# Fitting a nanobody to the strands and loops of a lipocalin-like protein

A binder that covers nonpolar side chains gains by shielding them from water, but it pays for any charge or backbone group that it buries without a partner. The site considered here, on a lipocalin-like domain-containing protein from Bacteroidota, poses both problems at once. Its strands expose isoleucine, valine and tyrosine beside acidic residues, and its loops are rich in aspartate and glycine.

Target sequence: MLTVVAFTTMSCSEDDNNNNNNAAANLLAEELRNTAASGTWRVALYEDDGQNETSDYNGYAFTFAADGMLTATNGTNTVTGTWSVSVDSSSSNSSDDDGSDDSDDVDFNIFFASPPDFEELSDDWDIVSRTDTRIELIDISGGDGSIDYLTFVKN

Starting nanobody (VHH) sequence: QVQLVESGGGLVQAGDSLRLSCAASGRTISDLFMAWFRQAPGKEREFVAAILGRYGKTYYADSVRGRFTISKDNAKNTVNLRMNSLKSEDTAIYYCAADDKGVRGSVYPVENWDYWGQGTQVTVSS

Computed backbone of the complex, before any changes:
């Protein structure tokens, strides 16, 4: 059940072989996948359009499984979604909507269908910084310049 | 404490290119959020472009998108603004700004940026 359904329908597991020629972006993506897939993580910051909503995720441990399953549990409730790290070669990205070709090729993708507090974490996040124990993400809304922040810290 | 000094302003003709530079001291720029703002005569200071965080996510005001390019040079500890296809409407004092805690809400308000340079004048004549 877990391997067949998750891999064949959601993960697009063969997409790593598709047109990724940017060695630096591919290295960053692989390092990020390996970092995220190790251990469990908590939300240290979630800020939506200037509003700190971090406390909505208190007590939740996030597991980024290597097969693309994302699980968040506080011991009572469990929420399941998907995650991936993609290299944005399909946009050609030499000058997408921001004019930078080297700095934002890698997306940290999160998807939860429900409940609303987890559904709102769903996005193609951009990476601000990464260490072995900390992943800092942003999303900048087109049009109004608003910034969402999402930071995971390893347990 | 971050100090910012802009350079590269001047008088150019419409259609020309110009490169502004912002030298930072007191902190390395690699992890800073950095931006350019401008103030035309009689107008409010307005956002131009930002470059955010270590991996350099960029964002541009609509009026300059496709013509201006913001970039960091970590070795020189500078942020640059390359301005192509300049128009008379681009005439302004250009200010470098920085924030070391992350910008809350939006990149557009001047109050969301803690550190400022003194500005460099760009004049575009037709």
């Amino acid at each position: 059940m877990l391997t067949v359904v998750a891999f064949t329908t959601m993960s697009c597991s063969e997409d790593d072989n598709n047109n990724n020629n940017n060695a630096a972006a591919n290295l960053l993506a692989e390092e990020l996948r390996n970092t995220a897939a190790s251990g469990t993580w908590r939300v240290a910051l979630y800020e939506d359009d200037g509003q700190n909503e971090t406390s909505d995720y208190n007590g939740y441990a996030f597991t980024f499984a290597a097969d693309g399953m994302l699980t968040a549990t506080n011991g009572t409730n469990t929420v399941t979604g998907t995650w991936s790290v993609s290299v944005d070669s399909s946009s050609s990205n030499s000058s997408d909507d921001d004019g930078s070709d080297d700095s934002d090729d890698v997306d940290f993708n999160i998807f939860f269908a429900s409940p609303p507090d987890f559904e709102e974490l769903s996005d193609d996040w951009d990476i601000v910084s990464r260490t072995d124990t900390r992943i800092e993400l942003i999303d900048i809304s087109g049009g109004d310049g608003s910034i969402d922040y999402l930071t995971f810290v390893k347990n | 404490q971050v100090q910012l000094v802009e350079s590269g302003g001047g008088l150019v003709q419409a259609g020309d290119s110009l490169r502004l530079s912002c030298a930072a001291s007191g902190r390395t720029i690699s992890d800073l959020f950095m931006a350019w703002f401008r103030q035309a005569p009689g107008k409010e200071r307005e956002f131009v472009a930002a470059i955010l965080g270590r991996y350099g996510k960029t964002y541009y005001a609509d009026s300059v998108r496709g013509r201006f390019t913001i970039s960091k040079d970590n070795a020189k500890n500078t942020v640059n603004l390359r301005m192509n296809s300049l128009k008379s409407e681009d005439t302004a004092i250009y200010y470098c700004a920085a924030d070391d805690k992350g910008v809350r809400g939006s990149v557009y308000p001047v109050e969301n940026w803690d550190y400022w340079g003194q500005g460099t004048q760009v004049t575009v004549s037709s």

All structures and effects on binding described here are computed, not measured. Residues are numbered sequentially along each chain, without an antibody numbering scheme. Each trial makes one or two swaps in the binder and is compared with the reference, the best design up to that point.

At the start, the binder's CDR1 loop sets Phe33 against target Tyr149. CDR2 lies across target Asp126 to Ser129 and reaches Ile138 and Ile140, while CDR3 follows target Asp144 to Tyr149 and forms a salt bridge with target Glu47.

## CDR3 around target Ile147

Trial 1 swaps Val107 to Glu. The valine rests against target Gly145 and Ile147, and its backbone hydrogen-bonds to that of Gly145. The variant is predicted to bind far more weakly, and the starting design remains the reference. No reliable pose emerges. A likely cause is the cost of placing a carboxylate against a nonpolar side chain on an already acidic surface.

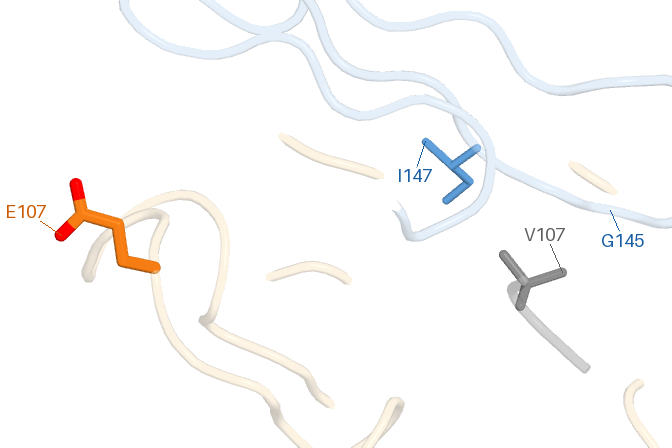
Val107 to Glu, laid onto the earlier pose, with the old side chain in gray, the new one in orange, and target Gly145 and Ile147 in blue. Each close-up shows one of several predicted models, with close polar atoms joined by dashes; the discussion ignores those that don't recur across predictions.

Trial 2 swaps the same residue beside target Gly145 and Ile147, this time Val107 to Leu. The change is predicted to improve binding, and the variant becomes the reference. Leucine keeps the backbone hydrogen bond and the Ile147 contact and also reaches target Ile140, although binder Leu52 eases away from that residue. The extra carbon probably lets one nonpolar side chain span both isoleucines.

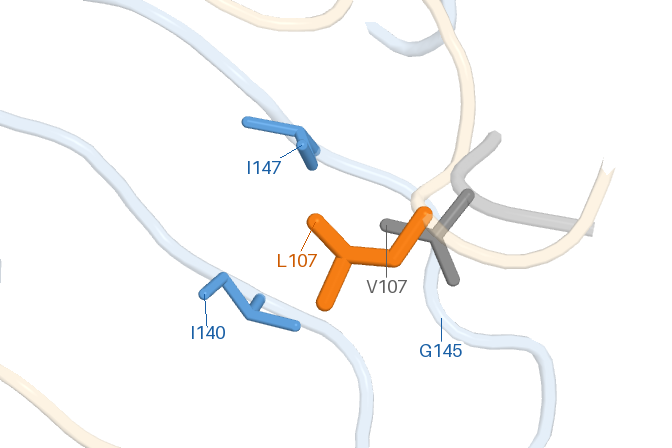
Val107 to Leu, with target Ile140, Gly145 and Ile147.

Trial 3 swaps Val103 to Phe. This valine touches target Ile147, and its backbone forms a hydrogen bond with target Tyr149. The calculation disfavors the swap, so valine stays. Phenylalanine preserves both interactions, while binder Tyr55 loses contact with target Val128. The ring may nudge the binder out of position, but the local contacts do not explain the result.

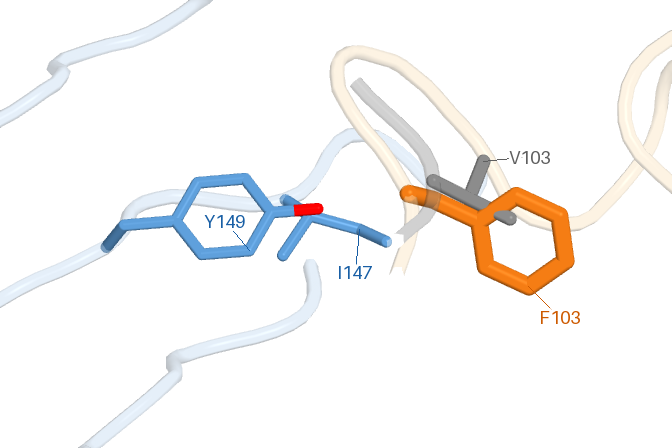
Val103 to Phe, with target Ile147 and Tyr149.

## Backbone contacts in CDR2 and CDR3

Trial 4 swaps Gly53 to Ala, at a CDR2 position that only grazes target Val128. The variant is a poorer predicted binder and is set aside. Alanine finds no consistent partner, and the pose shifts. Binder Arg54 loses its backbone hydrogen bond with target Val128, Tyr55 its contact with target Ser129, and Arg104 its salt bridge with target Glu47. Binder Lys72 and Arg82 instead engage target Asp101 and Asp96. Glycine may permit a loop shape or close approach that a methyl group hinders.

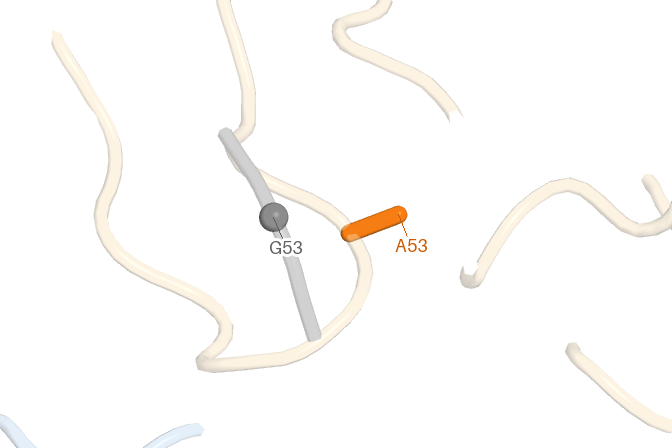
Gly53 to Ala, with the old binder laid onto the new pose and no target residue near enough to draw.

Trial 5 swaps Ser106 to Asp. The serine hydrogen-bonds to the backbone of target Asp144 and Gly145. This swap is predicted to impair binding and is dropped. Aspartate lies against target Gly145 and Ser146 without those hydrogen bonds, and it comes close to target Asp49. Binder Val103 and Gly105 also lose their interactions with target Ile147. Charge repulsion and the loss of a hydrogen-bond donor are both plausible causes.

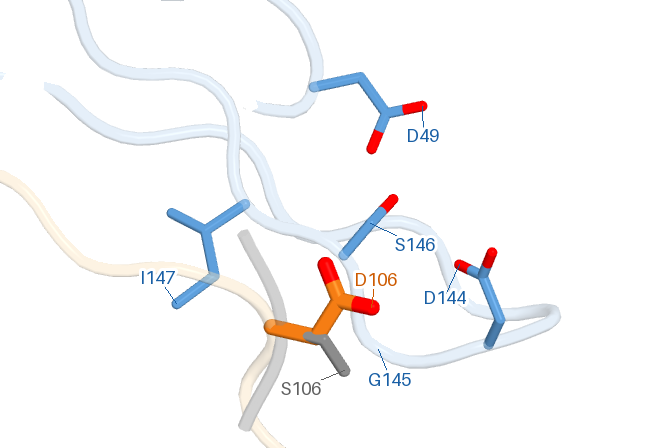
Ser106 to Asp, with target Asp49 and the segment from Asp144 to Ile147.

## The nonpolar face of the strands

Trial 6 swaps Leu52 to Gly. In the reference, the leucine makes only light contact with target Ile138 and Ile140. By the model, the variant is far less likely to bind, and leucine is retained. The complex cannot be placed with confidence. Leucine may fill space and support CDR2 more than its light contacts suggest, whereas glycine would leave a gap and loosen the backbone.

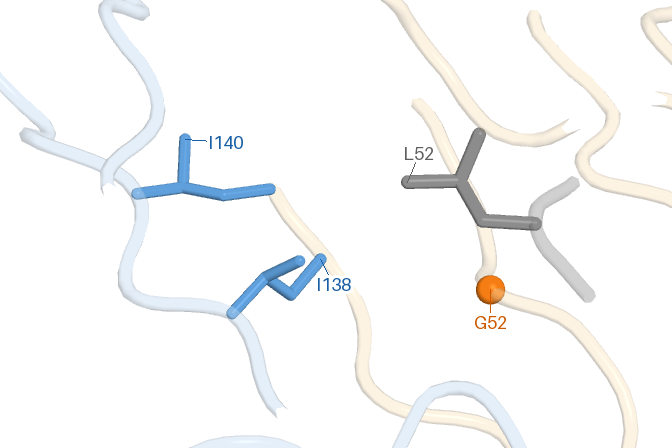
Leu52 to Gly, with target Ile138 and Ile140.

Trial 7 combines Phe33 to Leu with Val103 to Tyr. Phe33 lies against target Val128 and Tyr149, while Val103 touches target Ile147 and bonds through its backbone to Tyr149. The pair is strongly disfavored by the calculation, and neither swap is kept. There is no dependable structure to inspect, and this trial alone cannot divide the loss between them.

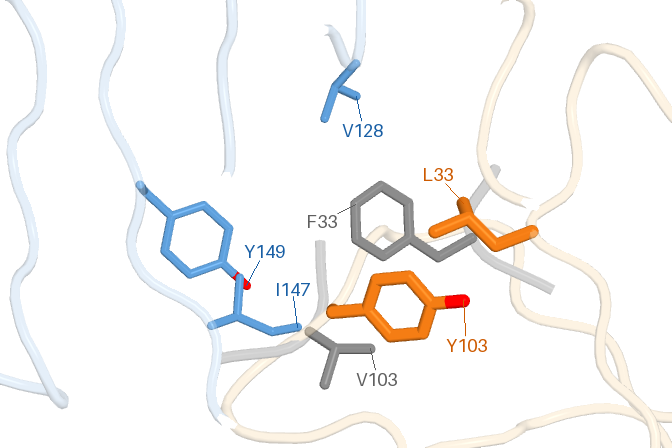
Phe33 to Leu and Val103 to Tyr, with target Val128, Ile147 and Tyr149.

Trial 8 makes the swap of Phe33 to Leu alone, replacing the ring that meets target Val128 and Tyr149. Predicted binding is far weaker, so the reference stands. Again the model settles on no trustworthy pose. This swap is thus enough for a large loss, which leaves the effect of Tyr103 unknown. Leucine is nonpolar too, so the position probably needs the reach or flat face of an aromatic ring.

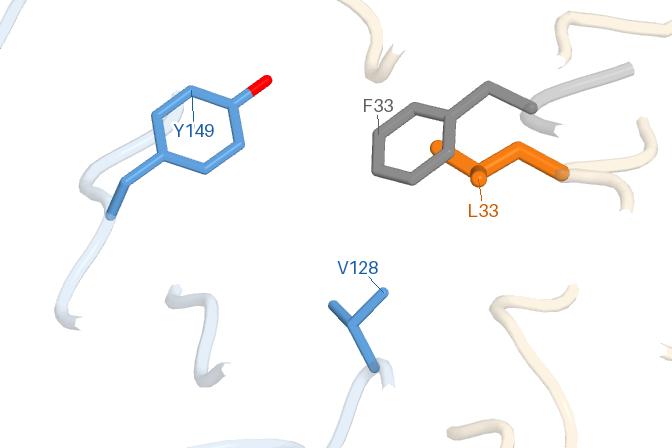
Phe33 to Leu, with target Val128 and Tyr149.

Trial 9 swaps Leu107 to Phe. The leucine spans target Ile140 and Ile147 and shares a backbone hydrogen bond with target Gly145. The variant is predicted to bind more weakly, and leucine stays. The ring keeps these interactions and also presses on Gly145, but binder Val103 loses contact with target Ile147. The space seems to suit a medium nonpolar side chain, with more bulk disturbing the rest of CDR3.

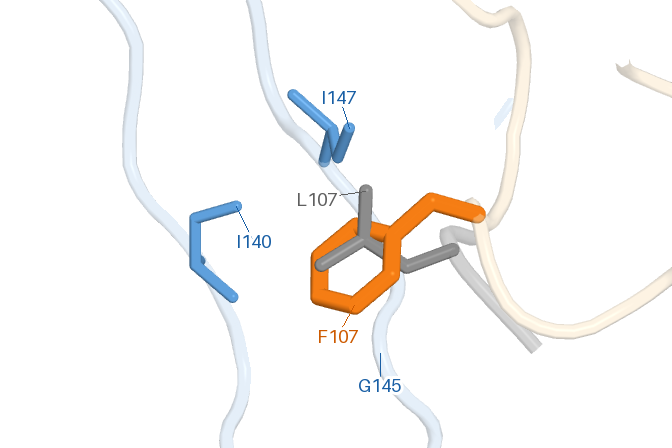
Leu107 to Phe, with target Ile140, Gly145 and Ile147.

## CDR2 over target Val128 and Ile138

Trial 10 swaps Lys57 to Ile. The lysine touches target Asp126, although their salt bridge in the starting design is absent from the reference. The variant is predicted to bind more tightly and becomes the reference. Isoleucine contacts target Asp126, Ile127, Val128 and Ile138. Binder Leu52 regains target Ile140, and binder Tyr59 and Arg104 gain hydrogen bonds to the backbone of target Gly145 and Gly50, respectively, while Phe33 loses target Val128. Covering nonpolar surface here appears to be worth more than a positive charge near the aspartate.

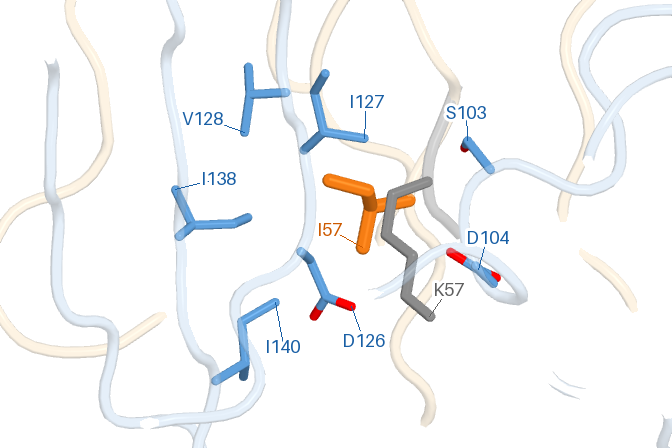
Lys57 to Ile, with target residues including Asp126, Ile127, Val128 and Ile138.

Trial 11 swaps Tyr55 to Phe, removing a hydroxyl group. The tyrosine nestles among target Leu28, Ser103, Ile127, Val128 and Ser129, with a hydrogen bond from its backbone to Ser103. The result is a poorer predicted binder and is not carried forward. Phenylalanine keeps that bond but loses Leu28 and Ile127. Binder Leu52 also leaves target Ile138 and Ile140, and Tyr59 loses its bond to target Gly145. The hydroxyl may help seat the ring through added reach, since it has no evident hydrogen-bond partner on the target.

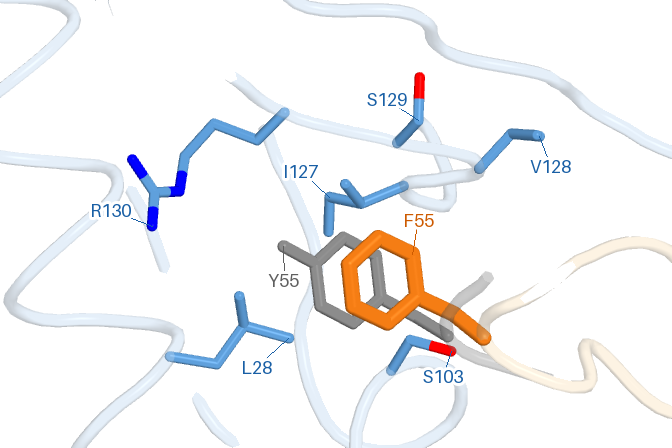
Tyr55 to Phe, with target Leu28, Ser103 and the segment from Ile127 to Arg130.

Trial 12 pairs Ile57 to Tyr with Ser106 to Tyr. The isoleucine covers target Asp126 to Val128 and Ile138, and the serine bonds to the backbone of target Asp144 and Gly145. Together the swaps are predicted to impair binding severely, and both are discarded. No credible arrangement of the complex results. Either large ring could crowd its site, but their effects cannot be separated.

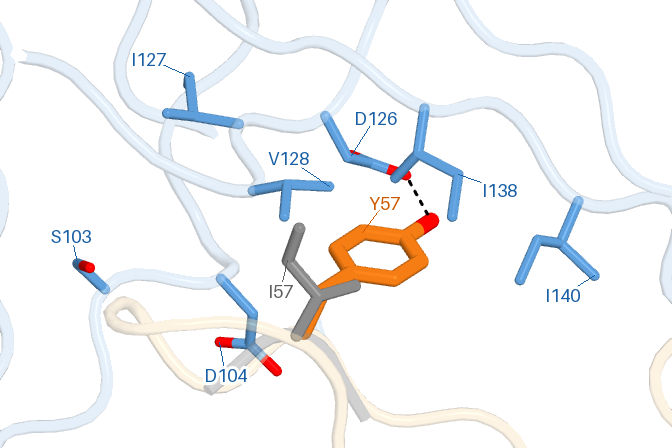
Ile57 to Tyr, with target residues including Asp126, Ile127, Val128 and Ile138.

Trial 13 swaps Leu52 to Glu, where the leucine now sits against target Ile138 and Ile140. The model rates this variant much less likely to bind, leaving the reference unchanged. Its pose is too uncertain for contacts to be read. A carboxylate here would probably shed water without finding a partner, since isoleucine side chains offer no hydrogen bonds.

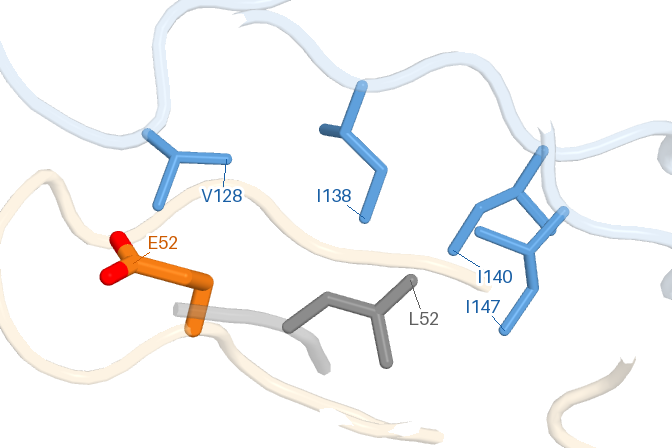
Leu52 to Glu, with target Val128, Ile138, Ile140 and Ile147.

## The target's Asp144 loop and its flanking strands

Trial 14 swaps Ser106 to Asn, replacing the hydroxyl that bonds to the backbone of target Asp144 and Gly145. The calculation favors the swap, and it enters the reference. Asparagine keeps the bond to Asp144 and lies against target Gly145 and Ser146, while binder Tyr59 loses contact with target Gly142. Aspartate, of nearly the same shape, touched the same glycine and serine in trial 5. The difference suggests that a neutral hydrogen-bond donor is what suits this acidic neighborhood.

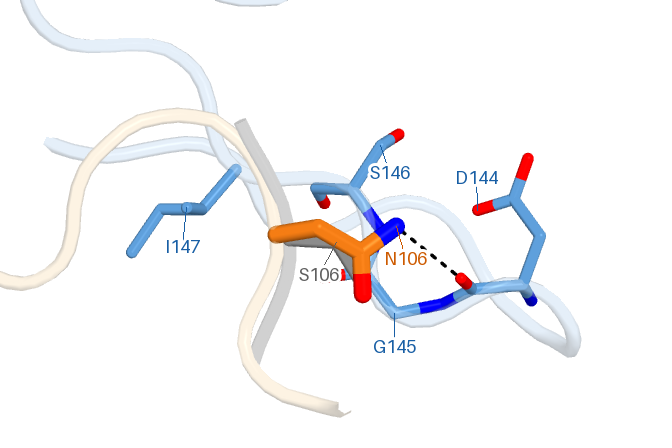
Ser106 to Asn, with target Asp144, Gly145, Ser146 and Ile147.

Trial 15 combines Phe33 to Tyr with Val103 to Pro. Both old residues meet target Tyr149, the first by packing and the second through a backbone hydrogen bond. The variant is a better predicted binder and becomes the reference. Both interactions persist, and binder Arg104 and Leu107 gain packing contacts with target Glu47 and Ile147, respectively. Binder Tyr59 loses a hydrogen bond to the backbone of target Gly143. Tyrosine preserves the aromatic ring and proline may stiffen CDR3, but neither can be credited alone.

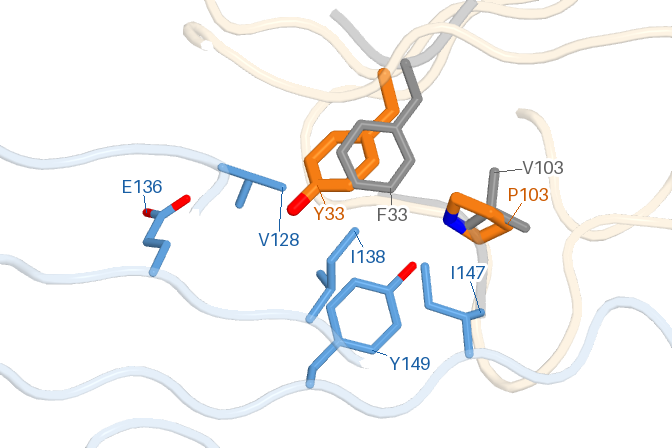
Phe33 to Tyr and Val103 to Pro, with target Val128, Glu136, Ile138, Ile147 and Tyr149.

Trial 16 swaps Leu52 to Tyr. In this reference, the leucine touches target Ile138. The variant is predicted to bind far more weakly, so leucine remains. Tyrosine reaches both Ile138 and Ile140, and binder Pro103 gains target Ile147, but binder Ile57 loses target Ile138. The ring may crowd its CDR2 neighbor, although the contacts do not account for so large a loss.

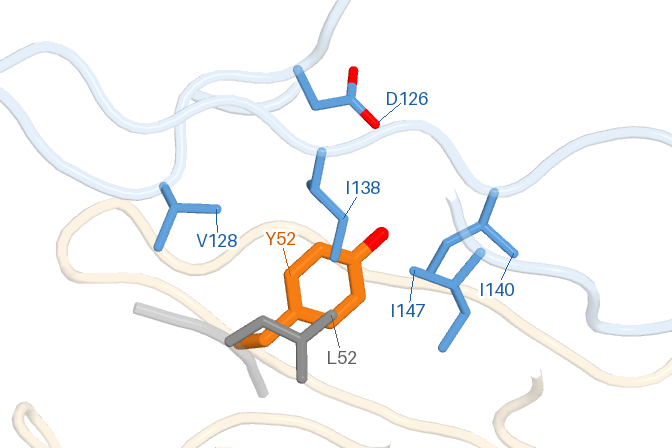
Leu52 to Tyr, with target Asp126, Val128, Ile138, Ile140 and Ile147.

## The whole interface

The best design overall comes from trial 15 and is a far better predicted binder than the start, with a confidently modelled interface. It carries Phe33 to Tyr, Lys57 to Ile, Val103 to Pro, Ser106 to Asn and Val107 to Leu.

Final nanobody sequence: QVQLVESGGGLVQAGDSLRLSCAASGRTISDLYMAWFRQAPGKEREFVAAILGRYGITYYADSVRGRFTISKDNAKNTVNLRMNSLKSEDTAIYYCAADDKGPRGNLYPVENWDYWGQGTQVTVSS

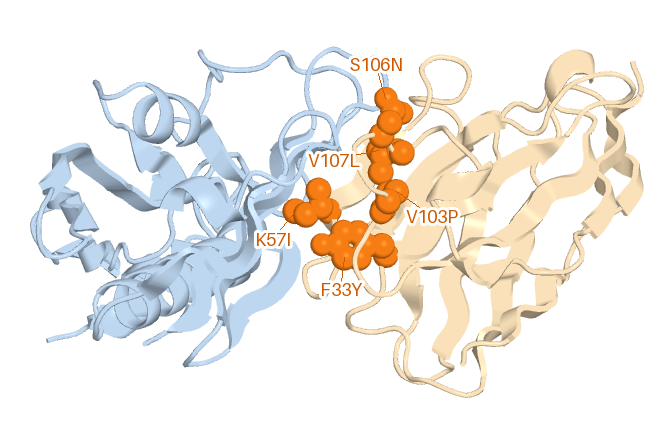
The final complex, with the target in pale blue, the binder in pale orange and the side chains that differ from the start as orange spheres.

The predictions favor medium aliphatic side chains over target Ile138, Ile140 and Ile147, supplied by binder Leu52, Ile57 and Leu107. Around these they favor an aromatic ring at binder position 33 against target Tyr149, tyrosine at 55 reaching target Leu28 and Ile127, and a compact, neutral hydrogen-bond donor at 106. Proline at 103 is supported only in combination with Tyr33.

The favored design also keeps backbone hydrogen bonds from binder Arg54, Gly105 and Leu107 to target Val128, Ile147 and Gly145, respectively, along with binder Gly53 and the salt bridge from binder Arg104 to target Glu47. The calculations argue against acidic side chains at binder positions 52, 106 and 107, leucine at 33, and the aromatic rings tried at 52, 103 and 107. Position 52 appears especially demanding: removing its side chain, charging it and enlarging it each bring a large predicted loss.